The target is cell division protein ZapA from Bacillus thuringiensis: MSQQKGKKSRINVEIYGQQYSVVGDESTSHIRMVAAIVDDKMRELNAKNPSLDTSRLAVLTAVNVIHDYIKLKEEHEKLKESMTKKGME

The starting antibody Fv, numbered sequentially along each chain: VH: EVQLVQSGAEVKKPGSSVKVSCKASGGTLSGYFVSWVRQAPGQGLEWMGGILPVSGTTNYAQKFQGRVTITADESTSTAYMELSSLRSEDTAVYYCARPDSTDPLYQYELISWGQGTLVTVSS VL: NFMLTQPHSVSESPGKTVTISCTRSSGKGKLPYVYWYQQRPGSAPTTVIYRDDERPSGVPDRFSGSIDSSSNSASLTISGLKTEDEADYYCQSFSVWKKIIVFGGGTKLTVL

Folding the sequences together gives this model.
């Protein structure tokens, strides 16, 4: 978690062999971790789709990450509903 | 400040099974990914698997696939780890552990640990 | 496979500083968050660093964590060593790819 709210962090990260400068509201540690997860996802998808160039691989990665986000959001809503029901029992 | 309280030590014969329990008090297991970690004498920590009790979703380390079953009972806030076809090399202390957050981003955190359960497998 | 490598043992004198390394040594994947645990004989592990460099409440600020991206490694640094710091230390990370938790092999810290 970042040490100060509202401050922008800037960090250089490597994702799938390329360097990027990333700016965000979270700590440099958080940004580094996100980059590592993206890198890992790109490598997973490349293993399943070895003929994709890097540009298409990046788009496919974004599609998969958004899909995972939507599923996570659905699970989070189920968790919230479950905890409300248990609190009423 | 959840406390994870595990069942007592067990002595088992080769070929049998053991089921270790991990009960949460002062908190819940629902929504928290509960992990099982073992440690053989003089050895390091080894993750076995875990469960998200609210959905029943489990993940197992490949080494234990087929021998370990992890379950949970939300009504008693208790997780269970059952290891079958025991061998002498399964002699270890078995720990449960849980994160402090239900955020899936942090589900791999092992913040609250049970006291450990010694399982001894001998003929 | 995703593996974390730690030195088998380290030692240093009271009052001095020690650094314990944790390196992802296989594959091309990058380390995500790294966690550090202290374990004294006969006791369950306790967390001393989480999310690379954060300390749980009650852990002295002489414990610090860091990441070196160029070497794909993490370090636990303990300054002002005390005899009570003598313990086994484990790093831990995870594989998003395989949905698993991975521990390093552990480092025995001796305070001489």

Every structure and binding outcome here is a computational prediction, not a measurement.

If phenylalanine goes in place of VH Leu105, predicted binding is about unchanged. In CDR-H3, leucine only grazes ZapA's His30 and Met33, whereas the ring rests against its Met33 and Ile37. VH Val54 loses touch with target Leu79, which may offset the gain. The starting design remains the baseline.

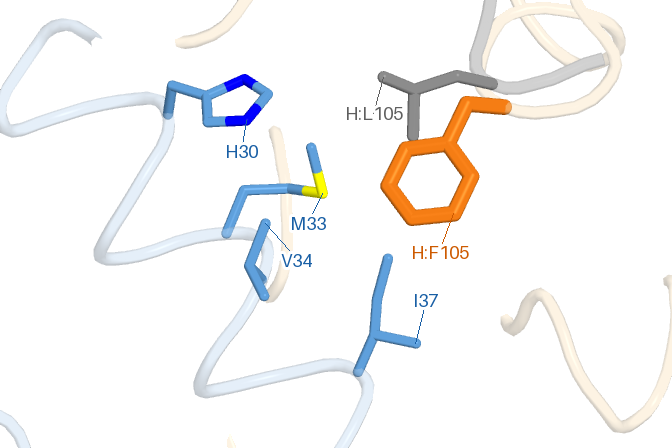
Phenylalanine (orange) in place of VH Leu105 (gray), with target His30, Met33 and Ile37 in blue. Throughout, dashed lines are the polar contacts of just the one model drawn; only those that persist from model to model count as bonds in the text.

The candidate with isoleucine in place of VH Val54 brings no real gain or loss in modelled binding. This CDR-H2 side chain keeps target Leu79 and also reaches Met83, but the extra hydrophobic contact apparently counts for little, and valine stays.

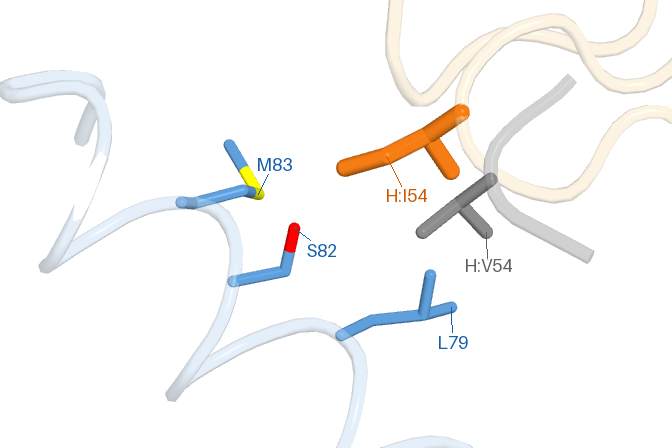
Isoleucine in place of VH Val54, with target Leu79, Ser82 and Met83.

With tyrosine in place of VH Val54, computed binding is better than the baseline's. Where valine meets only Leu79, tyrosine lies along Lys78, Leu79 and Ser82 of the target helix and hydrogen bonds to the Lys78 backbone. A broad ring with a polar tip probably suits this partly polar surface better than a small aliphatic group. The swap is carried forward.

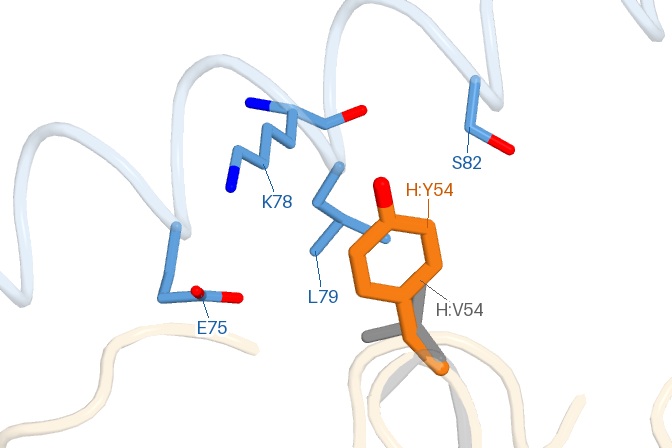
Tyrosine in place of VH Val54, with target Glu75, Lys78, Leu79 and Ser82.

Relative to that baseline, valine in place of VH Tyr54 plus threonine in place of VL Tyr33 is predicted to bind worse. Valine retreats to target Leu79 alone, and in CDR-L1 threonine scarcely reaches the target's Ser29, His30 and Met33 patch that tyrosine covers. New contacts from VH Thr102 and Tyr106 apparently cannot make up for the missing rings, and neither swap is kept.

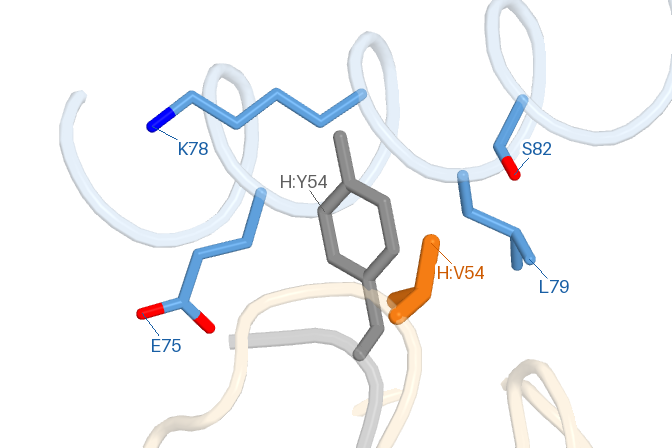
Valine in place of VH Tyr54, with target Lys78, Leu79 and Ser82.

For tyrosine in place of VH Ser30 with phenylalanine in place of VL Tyr33, the affinity prediction is an improvement. In CDR-H1, serine hardly meets target Leu79, while tyrosine nestles against Leu79, Met83, Lys86 and Met88 and hydrogen bonds to Ser82. VH Thr102 also picks up target Met83. Phenylalanine preserves the old VL contacts, so the VH swap looks the likelier cause, though neither is tested alone. Both join the baseline.

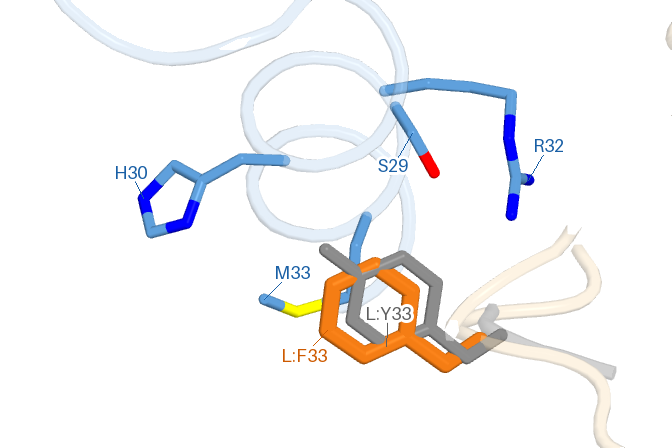
Phenylalanine in place of VL Tyr33, with target Ser29, His30 and Met33.

If methionine goes in place of both VH Tyr54 and VL Phe33, ZapA is expected to find the Fv a looser partner. The VH methionine holds target Leu79 but gives up Lys78 and Ser82, and the VL methionine lets go of target His30. VH Tyr30 also loses target Ser82, Lys86 and Met88. Flexible chains seem to cover these helices less well than flat rings, so the baseline stands.

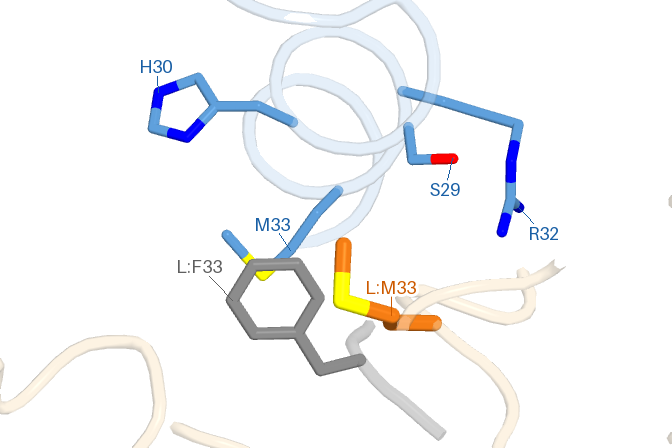
Methionine in place of VL Phe33, with target Ser29, His30 and Met33.

The candidate with alanine in place of VL Pro32 and histidine in place of VL Asp52 is one to drop, with far worse predicted binding. In the baseline, target Arg32 is held by a salt bridge from Asp52 in CDR-L2 and by hydrogen bonds from the backbones of VL Leu31 and Pro32. All of these disappear, although histidine keeps the hydrogen bond to target Ser29. Histidine lacks the negative charge, and proline may be shaping CDR-L1, but their effects cannot be separated here.

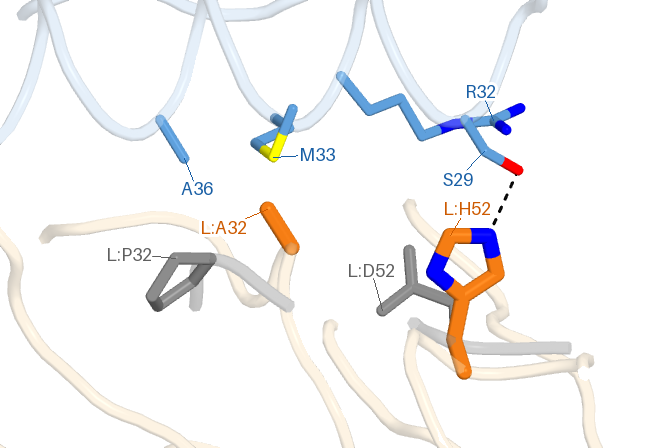
Histidine in place of VL Asp52 and alanine in place of VL Pro32, with target Ser29, Arg32, Met33 and Ala36.

With phenylalanine in place of VH Leu105 and glycine in place of VL Lys30, modelled binding is worse than the baseline's. Phenylalanine again adds target Ile37. In CDR-L1, glycine trades lysine's salt bridge to target Glu14, and its packing against Glu14, Ala36 and Asp39, for backbone hydrogen bonds to target Asp39 and Asp40. Since phenylalanine alone is neutral in the starting design, removing a positive charge from this acidic patch is the likelier cost. Both swaps are discarded.

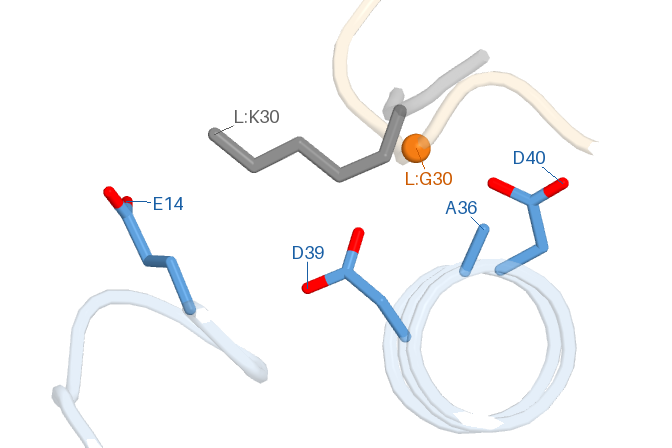
Glycine in place of VL Lys30, with target Glu14, Ala36, Asp39 and Asp40.

Relative to the baseline, methionine in place of VH Tyr30 with tyrosine in place of VL Phe33 is expected to bind worse. Methionine retains the target's hydrophobic Leu79, Met83 and Met88 but loses Lys86 and the Ser82 hydrogen bond. The VL ring touches the same residues either way, which points tentatively to the VH swap. The baseline holds.

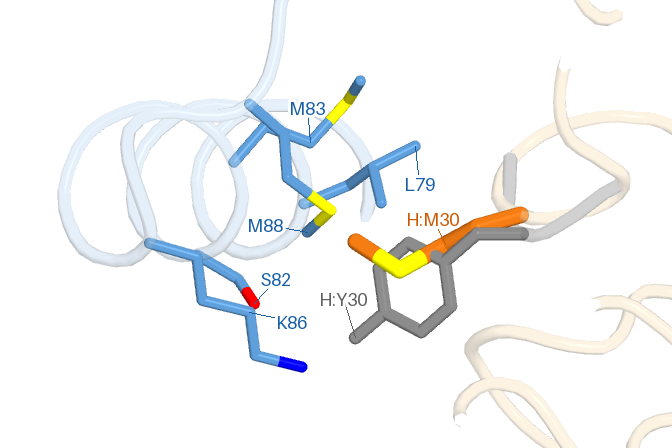
Methionine in place of VH Tyr30, with target Leu79, Ser82, Met83, Lys86 and Met88.

For isoleucine in place of VH Leu105 with arginine in place of VL Ser95, computed affinity improves on the baseline. Isoleucine gives up leucine's contact with target Met33 and finds no lasting replacement. In CDR-L3, arginine forms a salt bridge with target Asp40, which serine only brushes. Reaching Asp40 plausibly explains the gain, though the swaps arrive together, and both are kept.

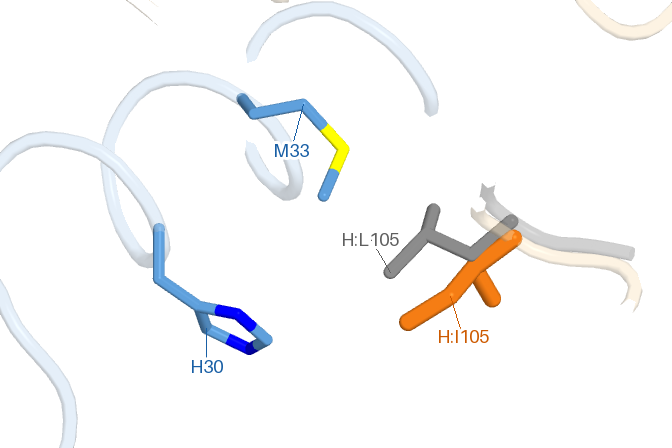
Isoleucine in place of VH Leu105, with target His30 and Met33.

If tyrosine goes in place of VL Phe94, the Fv is predicted to be a tighter partner. This CDR-L3 position moves from no stable contact to a glancing one with target Met33, and VL Lys30 regains target Asp39, lost in the previous step. Such small changes don't clearly explain the result, but the swap enters the baseline.

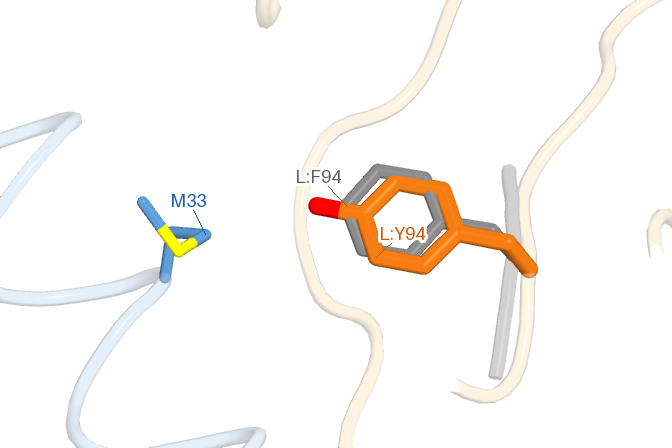
Tyrosine in place of VL Phe94, with target Met33.

The candidate with valine in place of VH Pro104 and asparagine in place of VL Arg95 is dropped, as its modelled binding is worse. In CDR-H3, proline sits against target Leu72 and His76, while valine keeps only Leu72. The shorter, neutral asparagine loses the salt bridge and hardly reaches target Asp40, although VL Arg24 now pairs with it. VH Tyr54 also slips off target Lys78 and Ser82. Either swap could be responsible.

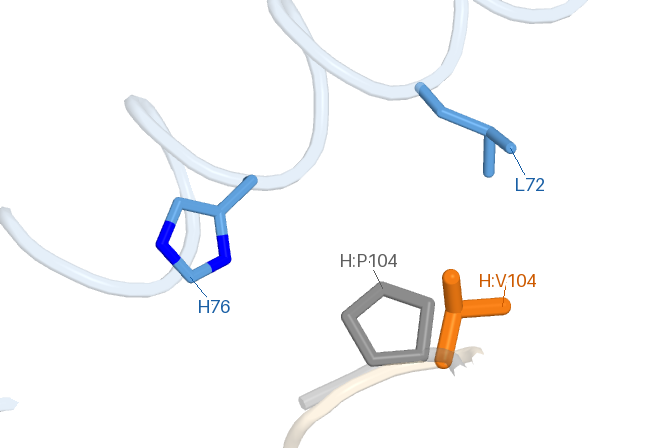
Valine in place of VH Pro104, with target Leu72 and His76.

With glycine in place of VL Lys30 and methionine in place of VL Phe33, predicted binding is far below the baseline's. The salt bridge to target Glu14 goes, contact with its Ala36 and Asp39 fades, and methionine again misses its His30. VL Trp97 also loses target Asp40, Lys41 and a hydrogen bond to the Ile37 backbone, suggesting that changes in CDR-L1 can unsettle CDR-L3. Neither swap is kept.

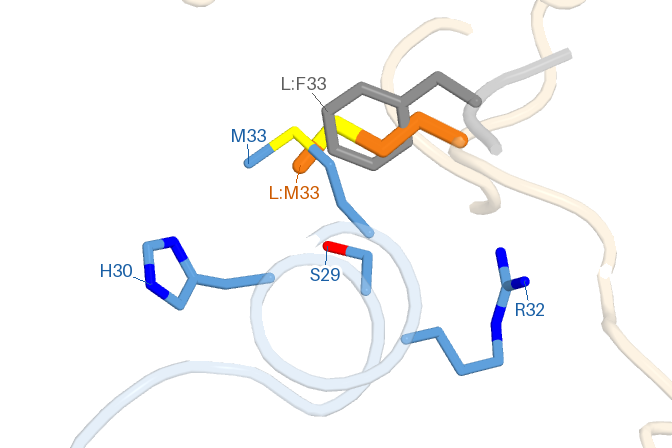
Methionine in place of VL Phe33, with target Ser29, His30, Arg32 and Met33.

Relative to the baseline, histidine in place of VL Arg95 is expected to bind about the same. Histidine still leans on target Asp40 without the salt bridge, and VL Arg24 pairs with that aspartate instead. Arg24 does so in the weaker asparagine candidate too, so packing from position 95 may matter more than its charge. Arginine stays.

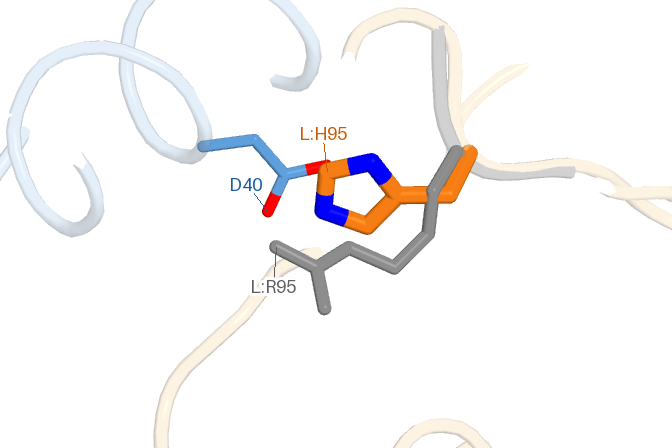
Histidine in place of VL Arg95, with target Asp40.

The best design carries VH Tyr30, Tyr54 and Ile105 with VL Phe33, Tyr94 and Arg95. Its interface is modelled with confidence, and it is predicted to bind far better than the start: VH: EVQLVQSGAEVKKPGSSVKVSCKASGGTLYGYFVSWVRQAPGQGLEWMGGILPYSGTTNYAQKFQGRVTITADESTSTAYMELSSLRSEDTAVYYCARPDSTDPIYQYELISWGQGTLVTVSS VL: NFMLTQPHSVSESPGKTVTISCTRSSGKGKLPFVYWYQQRPGSAPTTVIYRDDERPSGVPDRFSGSIDSSSNSASLTISGLKTEDEADYYCQSYRVWKKIIVFGGGTKLTVL

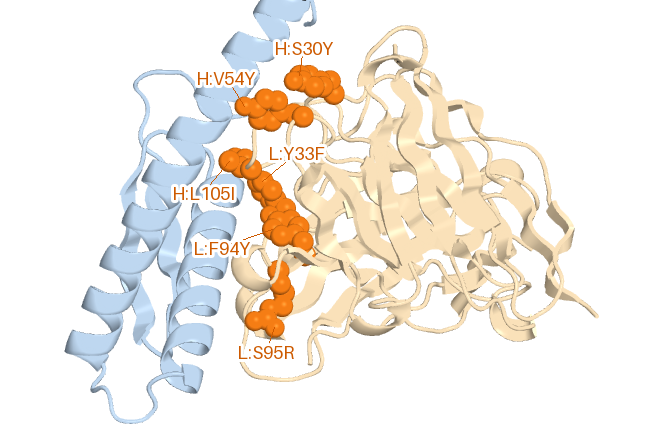
The final complex, with the target pale blue, the binder pale orange and side chains that differ from the start as orange spheres.

Against ZapA, the predictions favor tyrosines at VH 30 and 54 to cover the target from Lys78 to Met88, with VH Pro104 against its Leu72 and His76. In VL, they favor an aromatic ring at 33, tyrosine at 94, and Trp97 left against target Ile37, Asp40 and Lys41. They also favor partners for the target's charged residues: VL Lys30 for Glu14, VL Asp52 and the backbone around VL Pro32 for Arg32, and arginine or histidine at VL 95 for Asp40.

Extra hydrophobic contact alone, as with VH Ile54 or Phe105, brings no predicted benefit. The changes to avoid, though all were tried in pairs, are replacing the interface rings with small or flexible side chains, removing VL Lys30, and disturbing the residues that hold target Arg32.